# Reshaping a nanobody against a trypanosome acyl-CoA binding protein

The surface this nanobody covers is mostly helical, with a few loop residues, and mixes aliphatic, aromatic and basic side chains. It belongs to a putative acyl-CoA binding protein from Trypanosoma.

Target sequence: MVEETLDEKFQRLSKTLGVKATRPRMSIQTKLDLYGLWHQATGGPVKTPKPSRVNVVASTKWNARKKYEKLSKDEAKRKFVELAEKVVPPSNL

Starting nanobody: EVQLVESGGGLVKPGGSLRLSCAASGFTLRDYMNFWFRQAPGKEREFVSAIDDKGNTYYADSVKGRFTISRDNAKNSLYLQMNSLRAEDTAVYYCVTMDVTPPSLTFYWGQGTLVTVSS

Predicted structure:
């Protein structure tokens, strides 16, 4: 049996978390951490200045990414997988 | 289908009170961060209040001590109790829910309910 690579785990867990039917119940903070780690892992540090607070969508996204700006893409991917594995049920088959 | 339906707006004199309600369908409010926003004529939408999944509450400085957010999980409803109303509280008030599903972060908005504070 071939072991899953980090990238394969990242892709699989991202897909599982993105599907409502398979998404586990999570705290809001866990959801925001997964969001920020995903974007850090795929797009790197947020480089724009903090948006105006009237743009709530942009501000929330910015803050979630900003939290992890000092992680490399690989570090963010590893932390995403670690966190996601704690909330996604293990595969049974 | 996600829906948020506000009610309870109206005309009230300064110093008066109103209670806004928001009925949610298609999802469970408690699983998300829930907000009240408002938009006064000619102004940008602004944050009023929020309640998170653990029940922690947050308020804009302009409404602290006068407004109270609450949630009834059994009725899947969000409320805003507004006391000591002022003319500057005149606005359309929106019920808002934040859904975080990596890679997405989406806000769902109700249609709004008008509050007019006038002599």
């Amino acid at each position: 049996m071939v072991e899953e690579t980090l990238d394969e785990k990242f892709q699989r867990l991202s897909k599982t978390l993105g599907v409502k039917a398979t998404r586990p119940r999570m705290s809001i903070q866990t959801k925001l951490d997964l969001y920020g780690l995903w974007h850090q892992a795929t797009g790197g540090p947020v480089k724009t200045p903090k948006p105006s607070r009237v743009n709530v969508v942009a501000s929330t996204k910015w803050n979630a990414r900003k939290k992890y700006e000092k992680l490399s893409k690989d570090e963010a991917k590893r932390k995403f997988v670690e966190l996601a594995e704690k909330v996604v049920p293990p595969s049974n088959l | 289908e996600v829906q948020l339906v506000e009610s309870g707006g109206g005309l009230v004199k300064p110093g008066g009170s109103l209670r806004l309600s928001c009925a949610a369908s298609g999802f469970t409010l408690r699983d998300y961060m829930n907000f009240w926003f408002r938009q006064a004529p000619g102004k940008e939408r602004e944050f009023v209040s929020a309640i998170d999944d653990k029940g922690n509450t947050y308020y804009a400085d302009s409404v602290k001590g006068r407004f109270t957010i609450s949630r009834d999980n059994a009725k899947n409803s969000l409320y805003l109790q507004m006391n000591s109303l002022r003319a500057e509280d005149t606005a359309v008030y929106y019920c808002v829910t934040m859904d975080v599903t990596p890679p997405s972060l989406t806000f769902y908005w109700g249609q709004g309910t008008l509050v007019t504070v006038s002599s």

All structures and outcomes here come from computation, and only experiments could confirm them. Each step compares one change with the reference, the best design so far. Numbering is sequential along each chain and follows no antibody scheme. Residues belong to the binder unless marked as the target's.

## Step 1: L105E

Leu105 in CDR3 rests against target Tyr35, Thr60 and Lys61. How does glutamate fare here?

Result: The design ranks higher and becomes the reference. Glu105 loses the other two contacts but forms a salt bridge with target Lys61. That pairing probably helps, although the pose also shifts, bringing Phe35 and Phe47 against target Val57 and Val56, respectively.

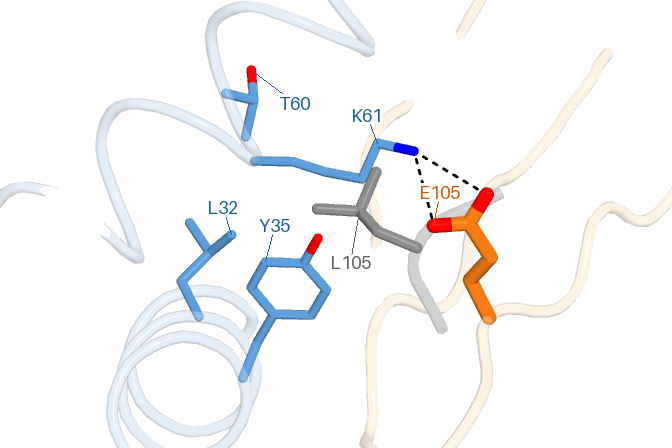
L105E, with the old side chain gray, the new one orange, and target Leu32, Tyr35, Thr60 and Lys61 blue. Here and below, any dashes link polar atoms that lie close in one sampled model; the discussion ignores those that don't recur across predictions.

## Step 2: V100D

Val100 in CDR3 contacts target Lys31 and Leu32. What happens with aspartate?

Result: It ranks far lower. No reliable pose emerges, so its contacts are unknown. Burying a charge beside a leucine may be too costly.

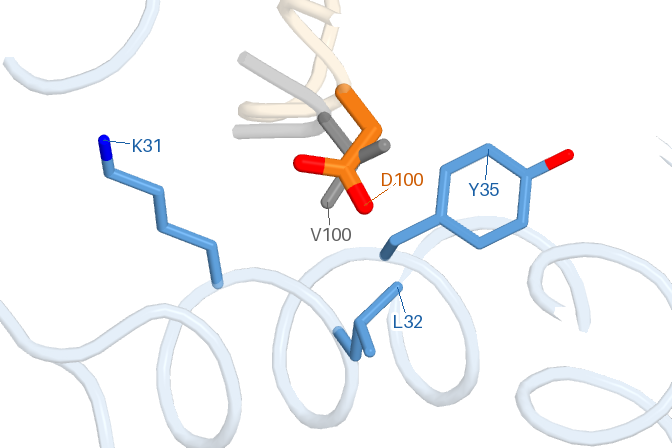
V100D with target Lys31, Leu32 and Tyr35.

## Step 3: Y32N

Tyr32 in CDR1 only grazes target Ile28 and Lys31. What does the smaller asparagine do?

Result: This is a better predicted binder, and the change is kept. Asn32 hydrogen-bonds to target Lys31, apparently turning a marginal contact into a specific one.

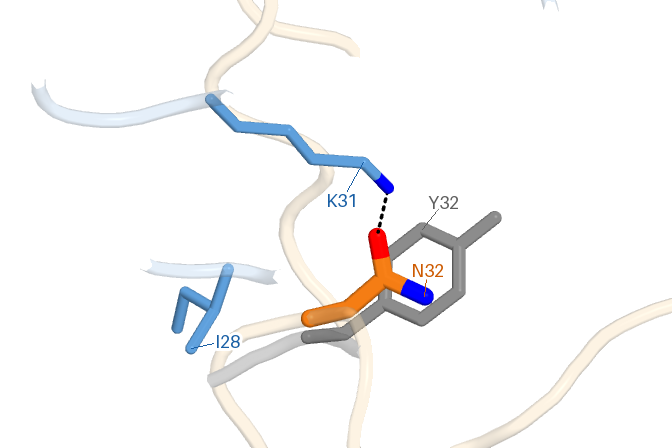
Y32N with target Ile28 and Lys31.

## Step 4: R30F

Arg30 in CDR1 hardly reaches target Ile28. Does an aromatic ring make a difference?

Result: The ranking is about the same, and the reference stays. Phe30 is just as peripheral, which likely explains the indifference.

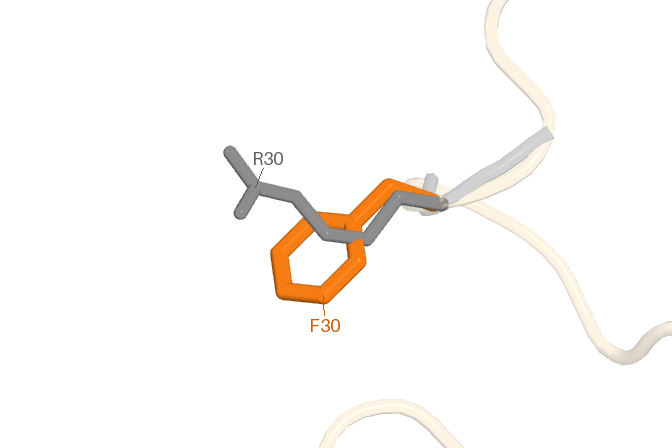
R30F, with no target residue near enough to draw.

## Step 5: P102A

Pro102 in CDR3 nestles against target Leu34, Tyr35 and Trp38. How does alanine compare?

Result: It underperforms in silico. Ala102 touches target Trp38 and Phe80 but loses the other two. Proline's ring probably fills this hydrophobic patch better and steadies the loop.

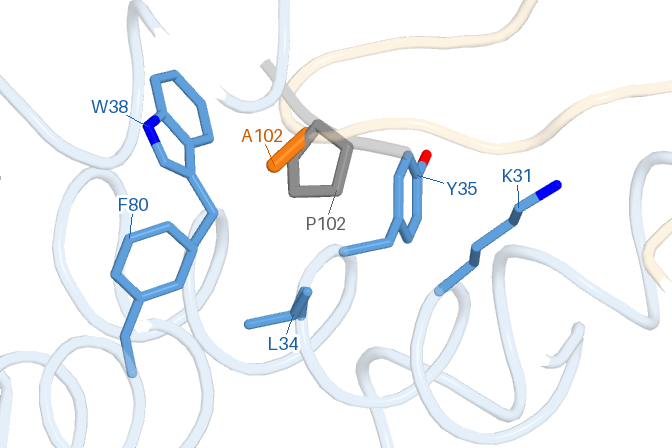
P102A with target Leu34, Tyr35, Trp38 and Phe80.

## Step 6: D99N

Asp99 in CDR3 forms salt bridges with target Arg23 and Lys31. What follows from using its neutral amide?

Result: The variant is a far poorer predicted binder. Asn99 hydrogen-bonds to target Lys31, but both salt bridges disappear. Since size hardly changes, the missing charge is the likely cause.

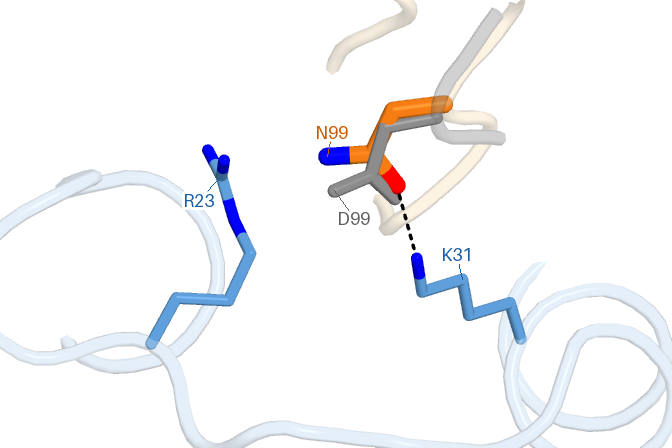
D99N with target Arg23 and Lys31.

## Step 7: V100N

In the current reference, Val100 lies against target Lys31, Leu32 and Tyr35. Does an uncharged polar residue suit this spot?

Result: Asparagine ranks far lower. It still meets target Leu32 and Tyr35, but its amide presumably sheds water without gaining hydrogen bonds in return.

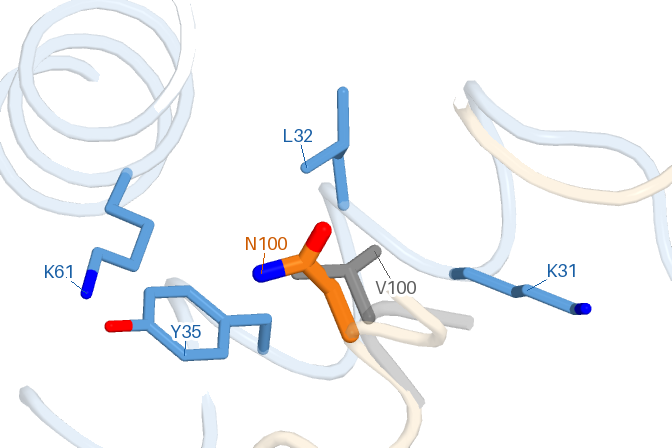
V100N with target Lys31, Leu32, Tyr35 and Lys61.

## Step 8: D31Y

Asp31 in CDR1 forms a salt bridge with target Arg25, touches target Met26 and makes a backbone hydrogen bond to target Lys31. What does tyrosine do here?

Result: The design ranks lower. Of those contacts, only the backbone bond survives, suggesting that the charge pair is worth more than added bulk.

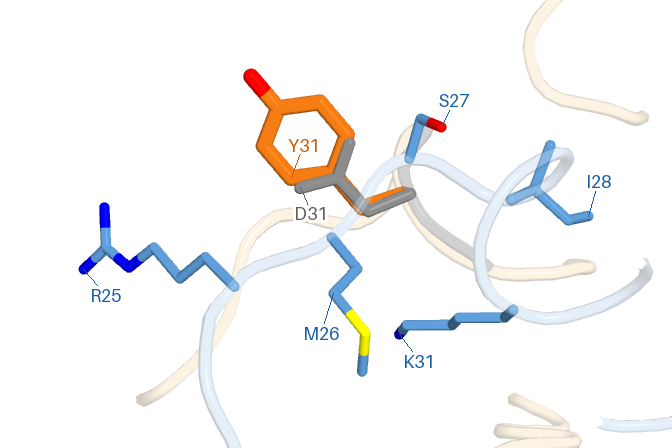
D31Y with target Arg25, Met26 and Lys31.

## Step 9: T101W

Thr101 in CDR3 sits against target Leu17, Arg23 and Met26. How does the much larger tryptophan fare?

Result: It underperforms by a wide margin in silico. Trp101 hydrogen-bonds to the backbone of target Leu17 and reaches target Leu34, Tyr35, Trp38 and Phe80. Meanwhile, Pro102 loses target Leu34 and Tyr35, and Asp99 loses its packing against target Lys31. The ring seems to gain contacts at its neighbors' expense.

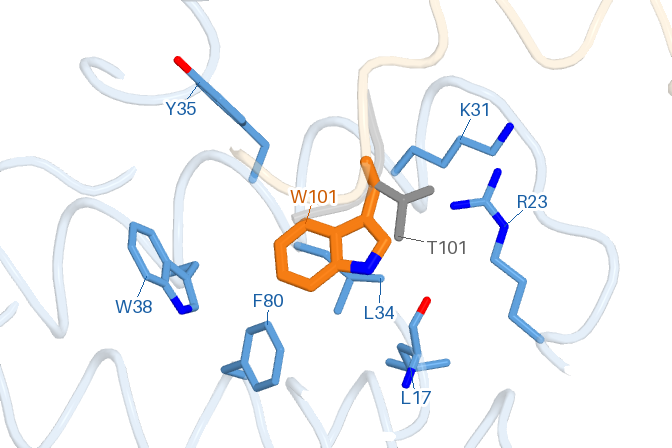
T101W with target Leu17, Arg23, Leu34, Tyr35 and Trp38.

## Step 10: V100W

Val100 offers target Lys31, Leu32 and Tyr35 a compact hydrophobic group. What about a bulky one?

Result: Tryptophan gives a poorer predicted binder. It extends to target Ile28, Thr60 and Lys61, while Met33 loses contact with target Ile28. Hydrophobic character probably suits this site, but so much volume may crowd it.

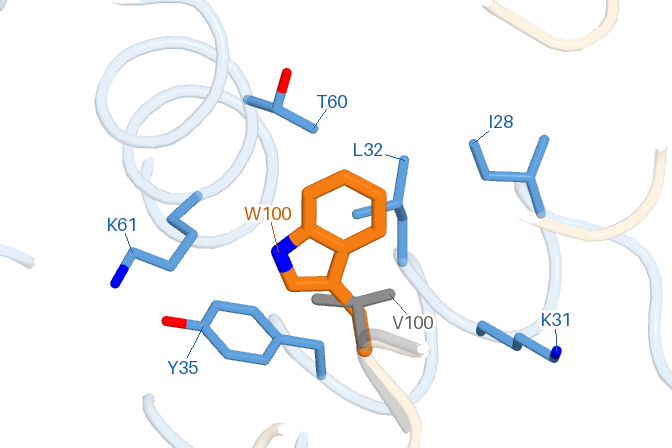
V100W with target Ile28, Leu32, Tyr35, Thr60 and Lys61.

## Step 11: R30S

Arg30 still only brushes target Ile28. Does shortening it to serine matter?

Result: The design ranks about level and is not adopted. Ser30 also makes scant contact, so this side chain appears to contribute little.

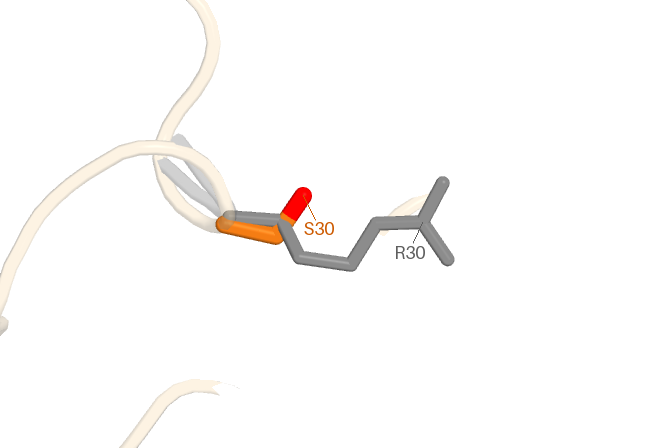
R30S, with no target residue within drawing range.

## Step 12: T106D

Thr106 in CDR3 hydrogen-bonds to target Arg23. What comes of a negative charge here?

Result: The ranking hardly moves, so threonine stays. Asp106 forms a salt bridge with target Arg23 and touches target Lys20. These contacts do not explain the lack of gain.

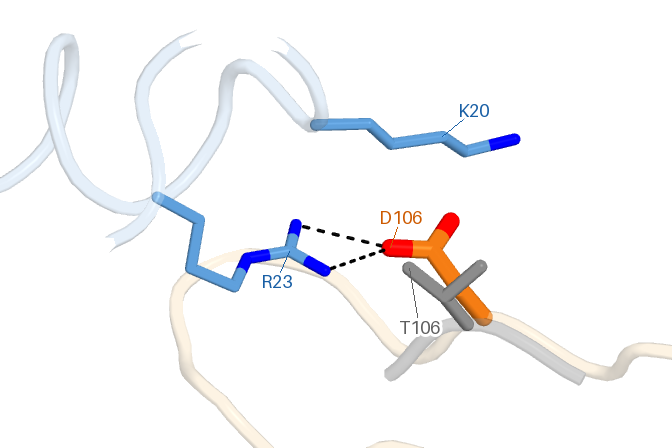
T106D with target Lys20 and Arg23.

## Step 13: D99E

Asp99 pairs with target Arg23 and Lys31. What if its side chain is one carbon longer?

Result: Glutamate outperforms aspartate in silico and is carried forward. Both salt bridges persist while nearby contacts rearrange: Met98 gains target Thr60 and Pro102 gains target Phe80, though Val100 and Thr101 lose some partners. The extra reach may let CDR3 settle more favorably.

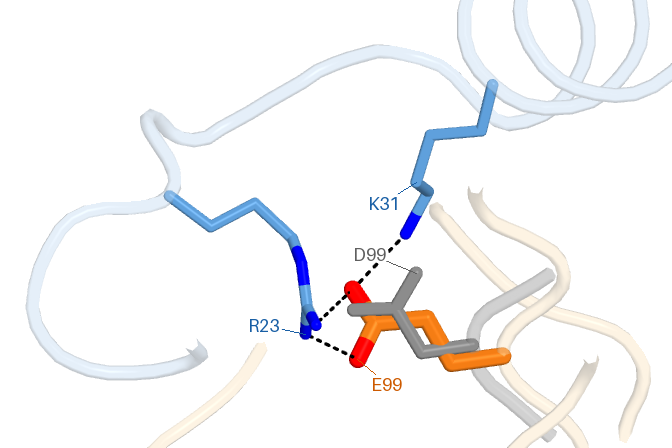
D99E with target Arg23 and Lys31.

## Step 14: Y108Q

Tyr108 in CDR3 leans on target Lys20. How does glutamine compare?

Result: The two rank roughly alike, and the reference stands. Gln108 has no persistent target contact, so the tyrosine's contact looks dispensable.

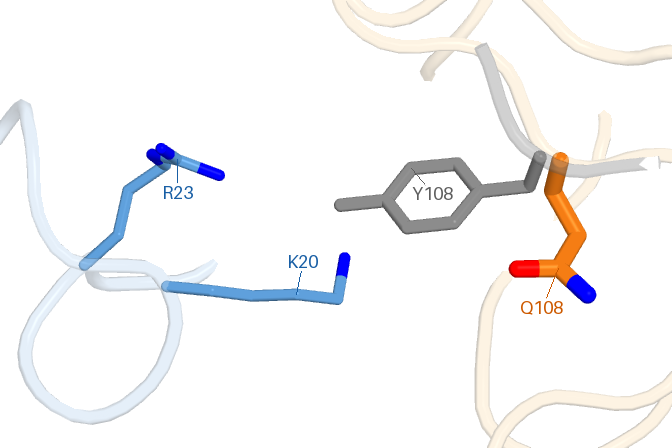
Y108Q with target Lys20 and Arg23.

## Step 15: N32T

Asn32 hydrogen-bonds to target Lys31. What happens with threonine, another small polar residue?

Result: The variant ranks far lower. Thr32 only skims target Ile28 and Lys31, and Glu99 and Thr101 lose some packing. Its shorter, branched side chain probably cannot reproduce the amide's hydrogen bond.

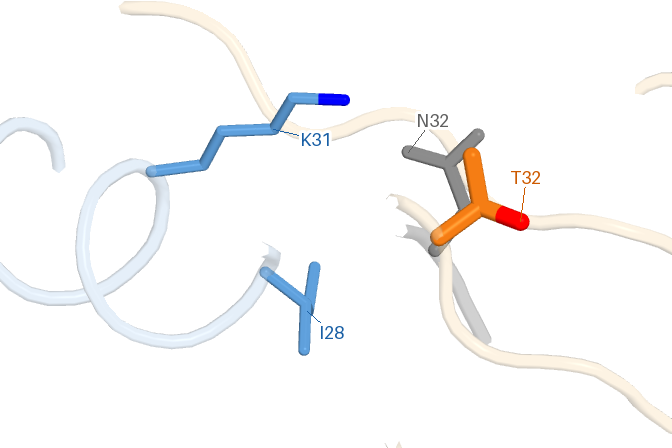
N32T with target Ile28 and Lys31.

## Step 16: F107K

Phe107 in CDR3 rests on target Val57. What is the effect of lysine?

Result: A much poorer predicted binder emerges. Lys107 finds no lasting partner on the target, and Met98 loses target Thr60. Lost hydrophobic packing is a likely cause, perhaps compounded by positive charge near a basic surface.

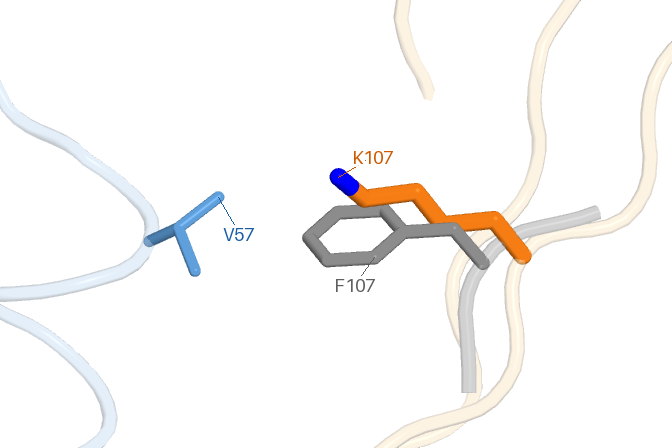
F107K with target Val57.

## Step 17: M33W

Met33 in CDR1 contacts target Ile28. How does tryptophan do in its place?

Result: It ranks far below the reference. Trp33 keeps that contact and adds target Val56 and Thr60, while Ala50 loses target Val56. The rigid ring may fit less easily than flexible methionine, but the contacts alone do not explain so large a drop.

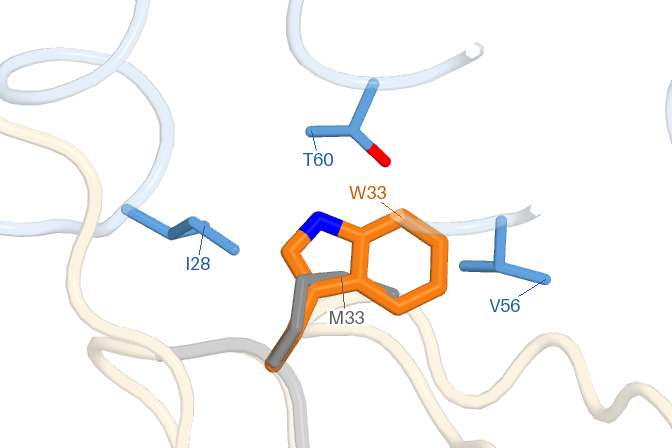
M33W with target Ile28, Val56 and Thr60.

## The final design

The best design combines L105E, Y32N and D99E. It ranks far higher than the start, and its interface is predicted with confidence.

Final sequence: EVQLVESGGGLVKPGGSLRLSCAASGFTLRDNMNFWFRQAPGKEREFVSAIDDKGNTYYADSVKGRFTISRDNAKNSLYLQMNSLRAEDTAVYYCVTMEVTPPSETFYWGQGTLVTVSS

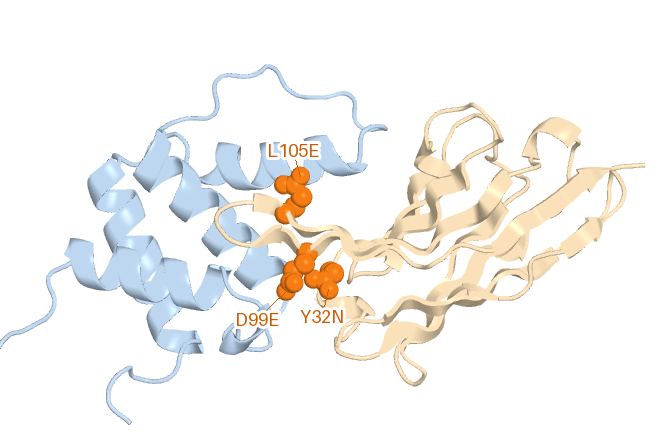
The final complex, with the target pale blue, the binder pale orange and the changed side chains as orange spheres.

## What this target wants from a binder

The predictions favor acidic side chains facing the target's basic residues: Glu99 with target Arg23 and Lys31, Glu105 with target Lys61, and Asp31 with target Arg25. Asn32 adds a hydrogen bond to target Lys31 that neither tyrosine nor threonine supplies.

Against the hydrophobic parts, they favor a close fit: compact Val100 on target Leu32 and Tyr35, Pro102 among the target's aromatic rings, flexible Met33 on target Ile28, and aromatic Phe107 on target Val57.

They disfavor removing the charge at binder positions 31 or 99, placing polar or charged groups at 100, putting lysine at 107 and trimming Pro102 to alanine. Tryptophan at 33, 100 or 101 ranks lower despite touching more of the target. Positions 30, 106 and 108 tolerate the changes tried but gain nothing from them.